User: The target is a bacterial Roadblock/LAMTOR2 domain-containing protein.

Target sequence: MDENVLATVRRLPGVRSAHLLTPLTSVAGLGDLEASQLSLLSALVGALGQASEGTGVGALSEAMIEGLNGSIVARSLGEDIGAIVVTEAKANLGLIRLELRKLPRSSP

Starting nanobody, numbered sequentially like the target: EVQLVESGGGQVETGGSLRLSCQASGSTSSVLNYAWFRQRPGKEREFVATINSLDGSTTYGSSVKGRFTISRDNAKSTVYLQMNSLKPEDTAVYYCYAQRLFKGSWGQGTQVTVSS

Predicted complex (target, then binder):
């Protein structure tokens, strides 16, 4: 998947960075996150997916972490690929999530 | 896709031991976590144990901690559940589970029956 798919999301107001996320390690991200932070987020997404399936909620499609100084939004773009967006505190999360839903999915 | 095949289920007396196996095939290099779940009669499916594919760290459900051990053999693409000190309440269908980033795969389940 081409990193250019995130260009529109990166330009949205309040977006600090956006990255593609893969199962083991995301090495070549665009933005401020380090590889170790992306690896941690990949592991967290995997754990959330397991919990979601185990409780009957189903396959994980989107997760959001809200902190005092911003948010992290994770959205599936396919079975083994997702988008990670880091935002400022006052970002329009509704718009960001809407734009993420428009992104192409990695098909089977 | 990841395919999972469980084996090792059966009948055992209280206090006994049993070892379940789960053979994984397909896109196994993208699996982040393997886990065992179980469904007891009349109950919802519940978490038993999980093992992280990268660092091997494990987590257990409170009802099995200290009695069950999850482990993995990378060379054989196999996940194990060693069950010791079995109790009648451990009677359930046990399911192997593999989580890729956004996709989970379930095995068919294997029955474990613990008699008094």
């Amino acid at each position: 998947m081409d990193e250019n798919v995130l260009a529109t999301v990166r330009r949205l107001p309040g977006v600090r960075s956006a990255h593609l996320l893969t199962p083991l390690t995301s090495v070549a991200g665009l933005g401020d996150l380090e590889a170790s932070q992306l690896s941690l987020l990949s592991a967290l997404v995997g754990a959330l997916g397991q919990a979601s399936e185990g409780t009957g909620v189903g396959a994980l499609s989107e997760a959001m972490i809200e902190g005092l100084n911003g948010s992290i939004v994770a959205r599936s773009l396919g079975e083994d690929i997702g988008a990670i967006v880091v935002t400022e505190a006052k970002a329009n999360l509704g718009l960001i999530r809407l734009e993420l839903r428009k992104l192409p999915r990695s098909s089977p | 896709e990841v395919q999972l095949v469980e084996s090792g289920g059966g009948q055992v007396e209280t206090g006994g031991s049993l070892r379940l196996s789960c053979q994984a095939s397909g896109s196994t290099s993208s699996v982040l976590n393997y886990a065992w779940f179980r469904q007891r009669p009349g109950k919802e499916r519940e978490f038993v144990a999980t093992i992280n594919s990268l660092d091997g760290s494990t987590t257990y459900g409170s009802s099995v901690k200290g009695r069950f051990t999850i482990s993995r053999d990378n060379a054989k693409s196999t996940v194990y559940l060693q069950m010791n000190s079995l109790k009648p309440e451990d009677t359930a269908v046990y399911y192997c589970y593999a989580q890729r980033l956004f996709k989970g795969s379930w095995g068919q389940g294997t029955q474990v029956t613990v008699s008094s």

Expert: Every structure and binding outcome here comes from computation, not experiment.

User: The binder's Tyr97, in CDR3, rests against target Gln50 and Glu53. How does histidine in place of Tyr97 change binding?

Expert: It boosts predicted binding, so this variant becomes the reference, the design that edits build on and are compared with. His97 keeps both contacts and hydrogen-bonds to Gln50. The binder's Gly104 backbone and Trp106 gain hydrogen bonds to target Glu53, and Trp106 also meets target Gly54. The smaller ring may let these neighbors settle against the target helix.

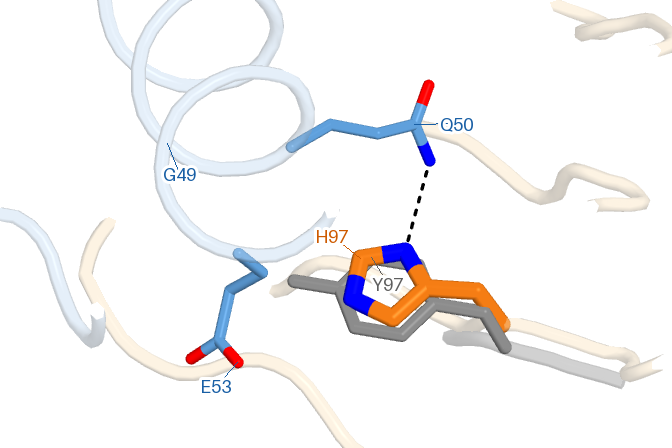
Histidine in place of Tyr97 near target Gln50 and Glu53, with the old side chain gray, the new one orange and target residues blue. Only one of the repeated predictions is pictured each time, with dashes for its possible hydrogen bonds; only those that persist from model to model count as bonds in the text.

User: Gln99 in CDR3 lies along target Gly46, Gly49 and Gln50, hydrogen-bonding to the Gln50 backbone. Is binding up, down or flat with lysine in place of Gln99?

Expert: Far down, by prediction. No reliable bound arrangement emerges. Lysine probably cannot reproduce the amide's fit, and brings a charge against an uncharged stretch of helix.

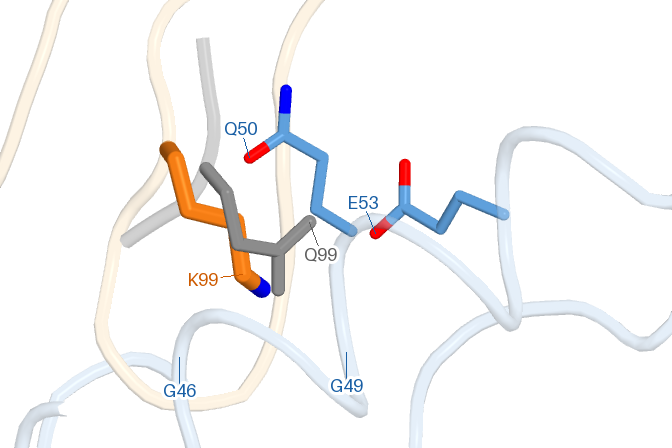
Lysine in place of Gln99, with target Gly46, Gly49 and Gln50.

User: Tyr34 in CDR1 grazes target Gln50, while Thr50 in CDR2 hydrogen-bonds to it. Would threonine in place of Tyr34 and tyrosine in place of Thr50 hurt?

Expert: Yes, they're predicted to hurt badly. The binder's placement becomes uncertain. A bulky ring may not fit where threonine bonds, though either edit could be responsible.

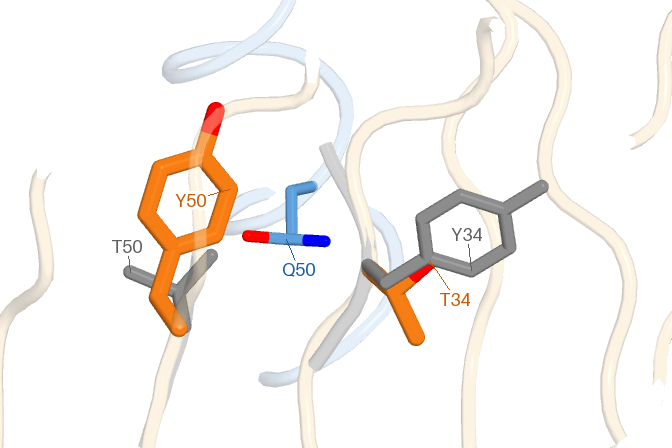
Threonine in place of Tyr34 and tyrosine in place of Thr50, overlaid on the reference pose near target Gln50.

User: In CDR1, Ser29 brushes target Leu24 and Leu32 sits against target Pro23. Is leucine in place of Ser29, with threonine in place of Leu32, an improvement?

Expert: No, a predicted step backward. Both contacts persist, and the binder's Asn33 backbone gains a hydrogen bond to target Gln50. However, binder Gln99 and Trp106 lose their bonds to the target helix, suggesting that the interface shifts.

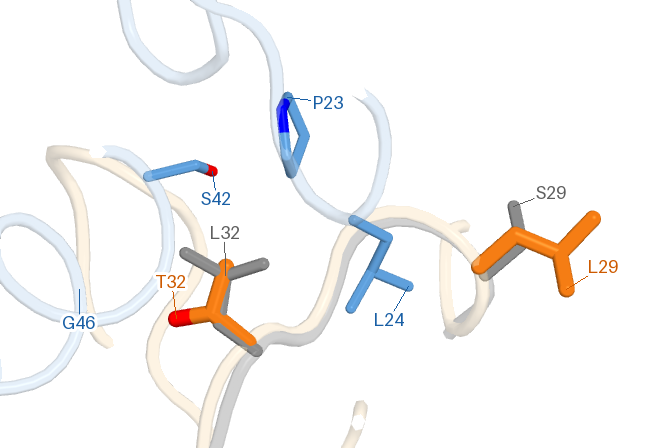
Leucine in place of Ser29 and threonine in place of Leu32, with target Pro23 and Leu24.

User: Binder Leu32 touches target Pro23, and binder His97 meets target Gln50 and Glu53. What do asparagine in place of Leu32 and tyrosine in place of His97 do to binding?

Expert: They sharply erode predicted binding. Asn32 keeps Pro23 and adds hydrogen bonds to target Ser42, while binder Asn33 bonds to Gln50. But position 97 loses its hydrogen bond, binder Gln99 no longer nestles against Gln50, and binder Gly104 and Trp106 lose their bonds to Glu53. Those losses seem to outweigh the gains.

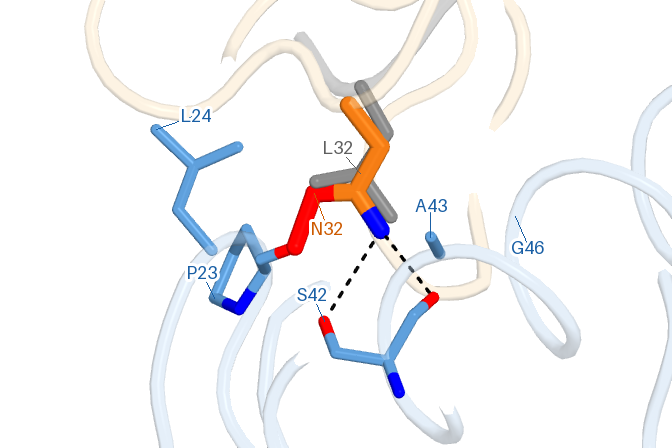
Asparagine in place of Leu32, with target Pro23 and Ser42.

User: Ser30 in CDR1 skims target Pro23 and Asp80, and binder Thr50 bonds to target Gln50. Up, down or flat for leucine in place of Ser30 plus histidine in place of Thr50?

Expert: Down, in the prediction. Leu30 leans on Asp80, but binder Arg100 loses its packing there, and His50 only grazes Gln50. A hydrophobic contact with a carboxylate is probably poor compensation for a lost hydrogen bond.

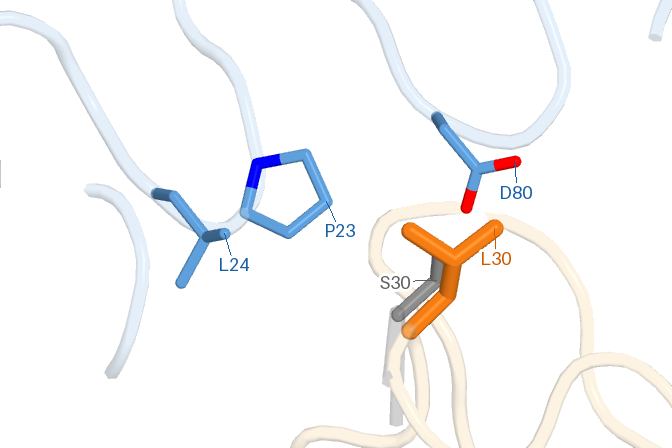
Leucine in place of Ser30, with target Pro23, Leu24 and Asp80.

User: Asn33 in CDR1 lightly touches target Gly46, Ala47 and Gln50, and binder His97 bonds to Gln50. Would serine in place of Asn33 and tyrosine in place of His97 hurt?

Expert: Yes, a large loss is expected. Ser33 gains a hydrogen bond to Gln50, but Tyr97 makes none, and binder Gly104 loses its bond to target Glu53. That again casts suspicion on tyrosine without isolating it.

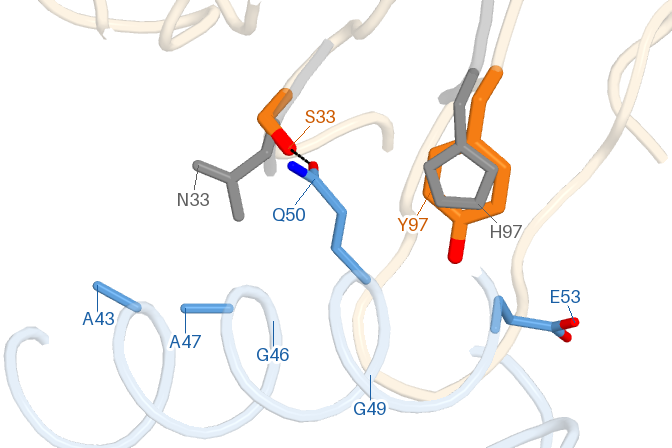
Serine in place of Asn33 and tyrosine in place of His97, with target Gly46, Gln50 and Glu53.

User: Binder Tyr34 brushes target Gln50, while Leu101 in CDR3 nestles among target Leu21, Thr22, Pro23, Ser42, Val45, Asp80 and Ile81. Does histidine in place of Tyr34, with valine in place of Leu101, improve on the reference?

Expert: No, it's predicted to be a long step backward, with no dependable model of the complex. Valine may be too short for that pocket, but His34 could also contribute.

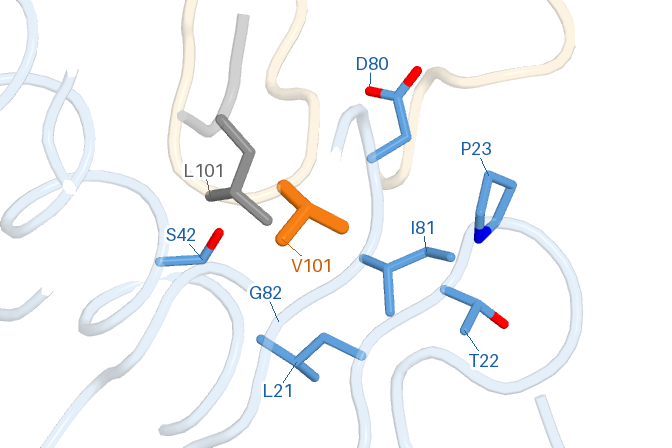
Valine in place of Leu101, with target Leu21, Ser42, Asp80 and Ile81.

User: Binder Leu101 occupies that pocket, and His97 lies against target Gln50 and Glu53. How does binding change with phenylalanine in place of His97 and glutamine in place of Leu101?

Expert: Predicted binding gets a boost, and both edits enter the reference. Phe97 keeps the packing without the hydrogen bond, and binder Trp106 loses its bond to Glu53. Gln101 touches target Leu21, Ser42 and Asp80, hydrogen-bonding to both the side chain and backbone of Ser42. Its amide plausibly suits the pocket's polar side, although neither edit can be credited alone.

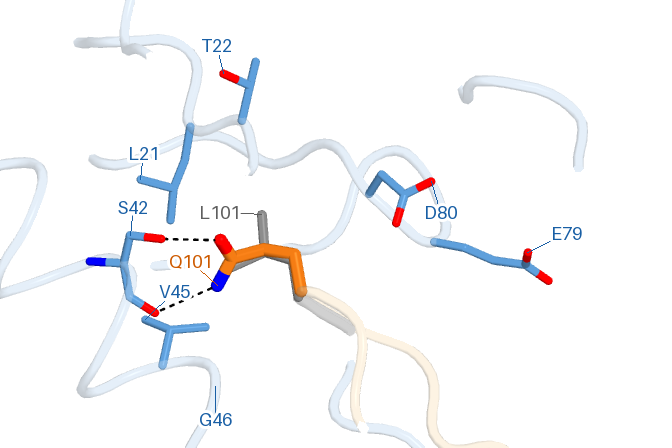
Glutamine in place of Leu101, with target Leu21, Ser42 and Asp80.

User: Ser53 in CDR2 has no lasting target contact, while the backbone of Gly104 in CDR3 bonds to target Glu53. Up, down or flat with asparagine in place of Ser53 and proline in place of Gly104?

Expert: Steeply down, as computed. Asn53 stays clear of the target. Pro104 touches target Glu53 and Ala59 but has no backbone NH to donate, a likely cause. Binder Gln99 and Gln101 also lose their bonds to the backbones of target Gln50 and Ser42. New bonds, from Gln101 to target Thr22 and binder Trp106 to Glu53, apparently fail to compensate.

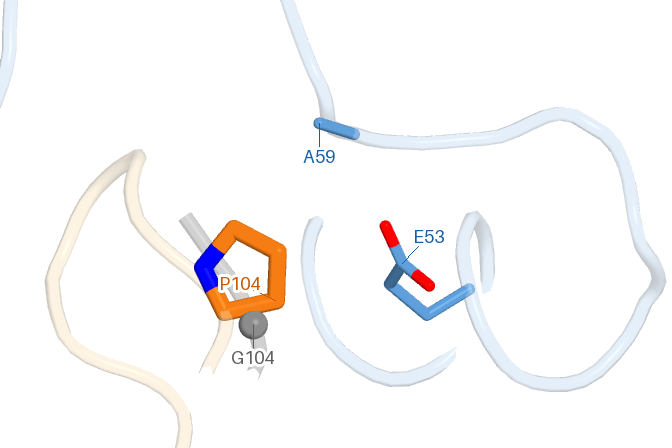
Proline in place of Gly104, with target Glu53 and Ala59.

User: In CDR1, Ser30 just reaches target Pro23 and Asp80, and Val31 makes no consistent contact. Would isoleucine in place of both Ser30 and Val31 hurt?

Expert: No, it's actually predicted to help, and this variant becomes the reference. Ile30 still only skims those residues and Ile31 stays off the target, so the contacts don't explain the gain.

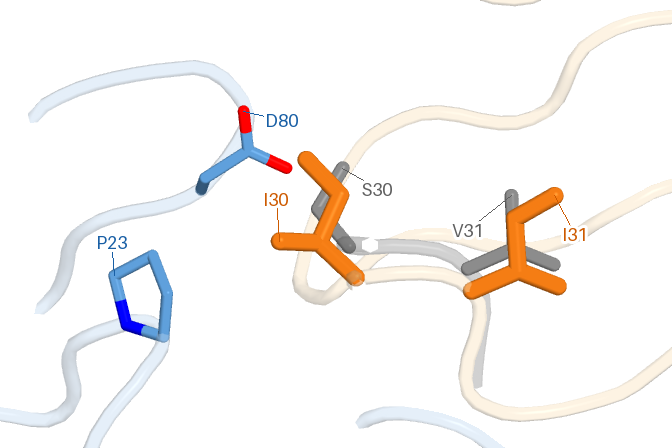
Isoleucine in place of Ser30 and Val31, with target Pro23 and Asp80.

User: Binder Phe97 rests on target Gln50 and Glu53. Is tyrosine in place of Phe97 an improvement?

Expert: No, a large predicted step backward. The ring keeps both contacts, but binder Gly104 loses its bond to Glu53. The only chemical difference is a hydroxyl, which may displace Glu53 or the neighboring binder backbone. That fits the bond's absence from the earlier Tyr97 designs.

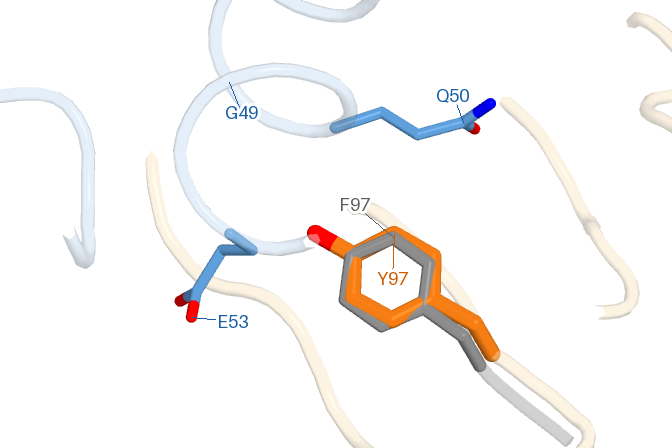
Tyrosine in place of Phe97, with target Gly49, Gln50 and Glu53.

User: Phe102 in CDR3 sits among target Val45, Leu60, Arg75, Ser76, Glu79, Ile81 and Gly82, with a backbone-to-backbone hydrogen bond to Glu79. How does leucine in place of Phe102 change binding?

Expert: It severely erodes predicted binding, leaving no trustworthy placement. Leucine is also hydrophobic, so this pocket probably needs the ring's size and flat shape.

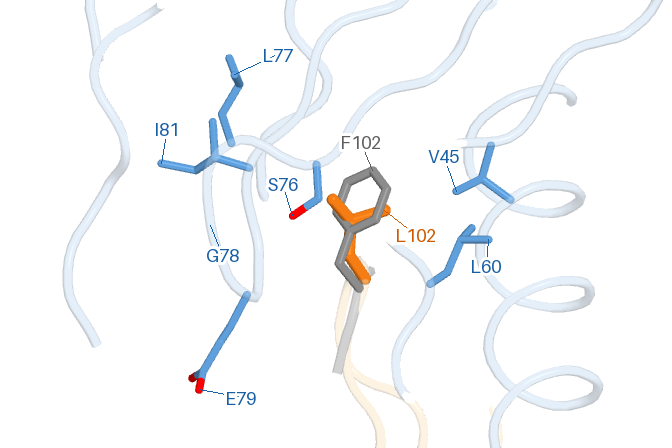
Leucine in place of Phe102, overlaid on the reference pose near target Val45, Leu60 and Ile81.

User: Binder Thr50 bonds to target Gln50, and Arg100 in CDR3 forms salt bridges with target Glu79 and Asp80. Up, down or flat for histidine in place of Thr50 and lysine in place of Arg100?

Expert: Far down, by prediction, with the complex too uncertain to read contacts from. Lysine keeps the charge but may span the acidic pair less well than arginine's broad guanidinium group. His50 also appears in an earlier setback, so the blame is unresolved.

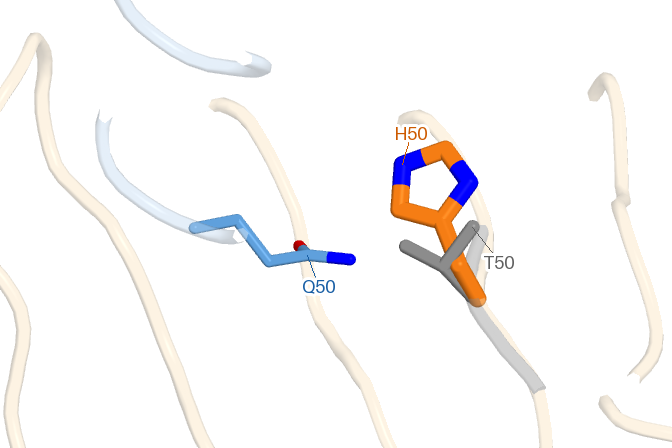
Histidine in place of Thr50, overlaid on the reference pose near target Gln50.

User: Binder Ile30 grazes target Pro23 and Asp80, and Phe102 fills the pocket by target Val45 and Leu60. Would leucine in place of Ile30 and valine in place of Phe102 hurt?

Expert: Yes, they're expected to hurt greatly. No convincing bound structure results. Valine likely leaves the pocket underfilled, though an effect of Leu30 can't be excluded.

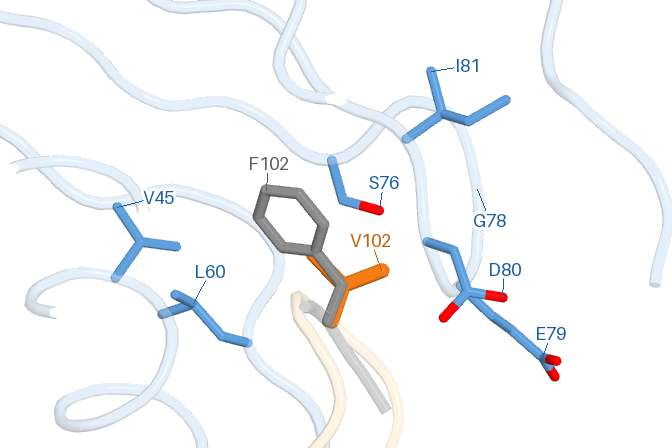
Valine in place of Phe102, overlaid on the reference pose near target Val45, Leu60 and Ile81.

User: With binder Tyr34 brushing target Gln50 and Phe102 in that same pocket, is histidine in place of Tyr34 plus leucine in place of Phe102 an improvement?

Expert: No, a major predicted step backward, again without a reliable placement. Leu102 alone is enough for such a loss, and His34 doesn't rescue it.

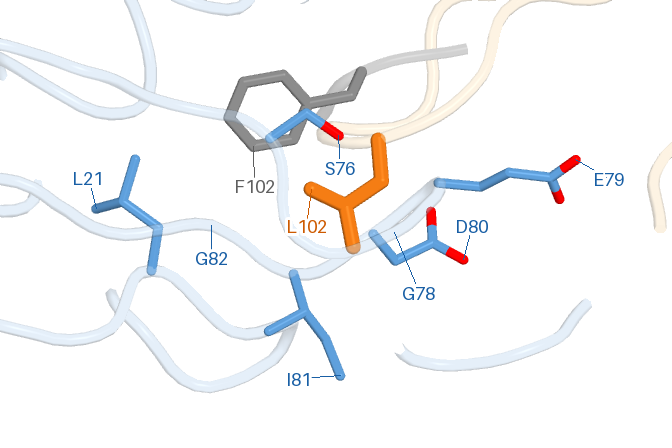
Leucine in place of Phe102, overlaid on the reference pose near target Ser76, Glu79 and Ile81.

User: Which design is best overall, and what does this target want from a binder?

Expert: The best carries isoleucine in place of Ser30 and Val31, phenylalanine in place of Tyr97, and glutamine in place of Leu101. Its predicted binding is far better than the starting design's, and its interface is confidently modelled.

Final sequence: EVQLVESGGGQVETGGSLRLSCQASGSTSIILNYAWFRQRPGKEREFVATINSLDGSTTYGSSVKGRFTISRDNAKSTVYLQMNSLKPEDTAVYYCFAQRQFKGSWGQGTQVTVSS

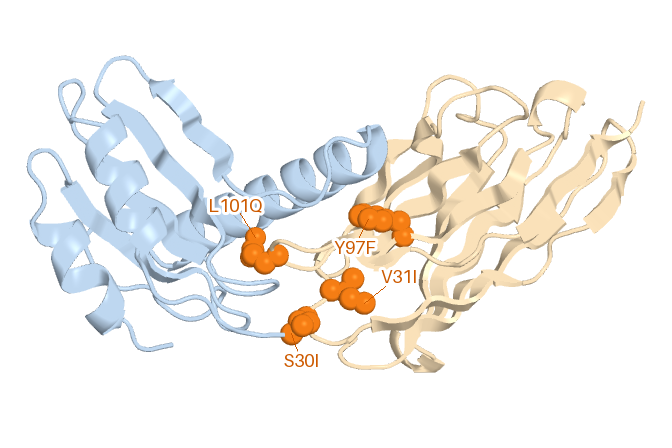
The whole final complex, with the target pale blue, the binder pale orange and side chains that differ from the start as orange spheres.

The predictions favor an interface carried by CDR3: an aromatic Phe102 in the pocket by target Val45, Leu60 and Ile81, a positive Arg100 across target Glu79 and Asp80, and a Gln101 amide bonding to target Ser42. Along the target helix, they favor the neutral Gln99, a ring without a hydroxyl at binder position 97, and a Gly104 backbone free to bond with target Glu53. The binder's small, polar Thr50 and framework aromatics Phe37 and Trp106 support that face. The CDR1 isoleucines are favored as a pair, for unclear reasons.

In the binder, the predictions argue most directly against tyrosine at 97, lysine at 99 and leucine at 102. Proline at 104, bulky rings at 50, lysine at 100, valine at 101 or 102, and replacements of Leu32 or Tyr34 also look unfavorable, though that evidence comes only from paired edits.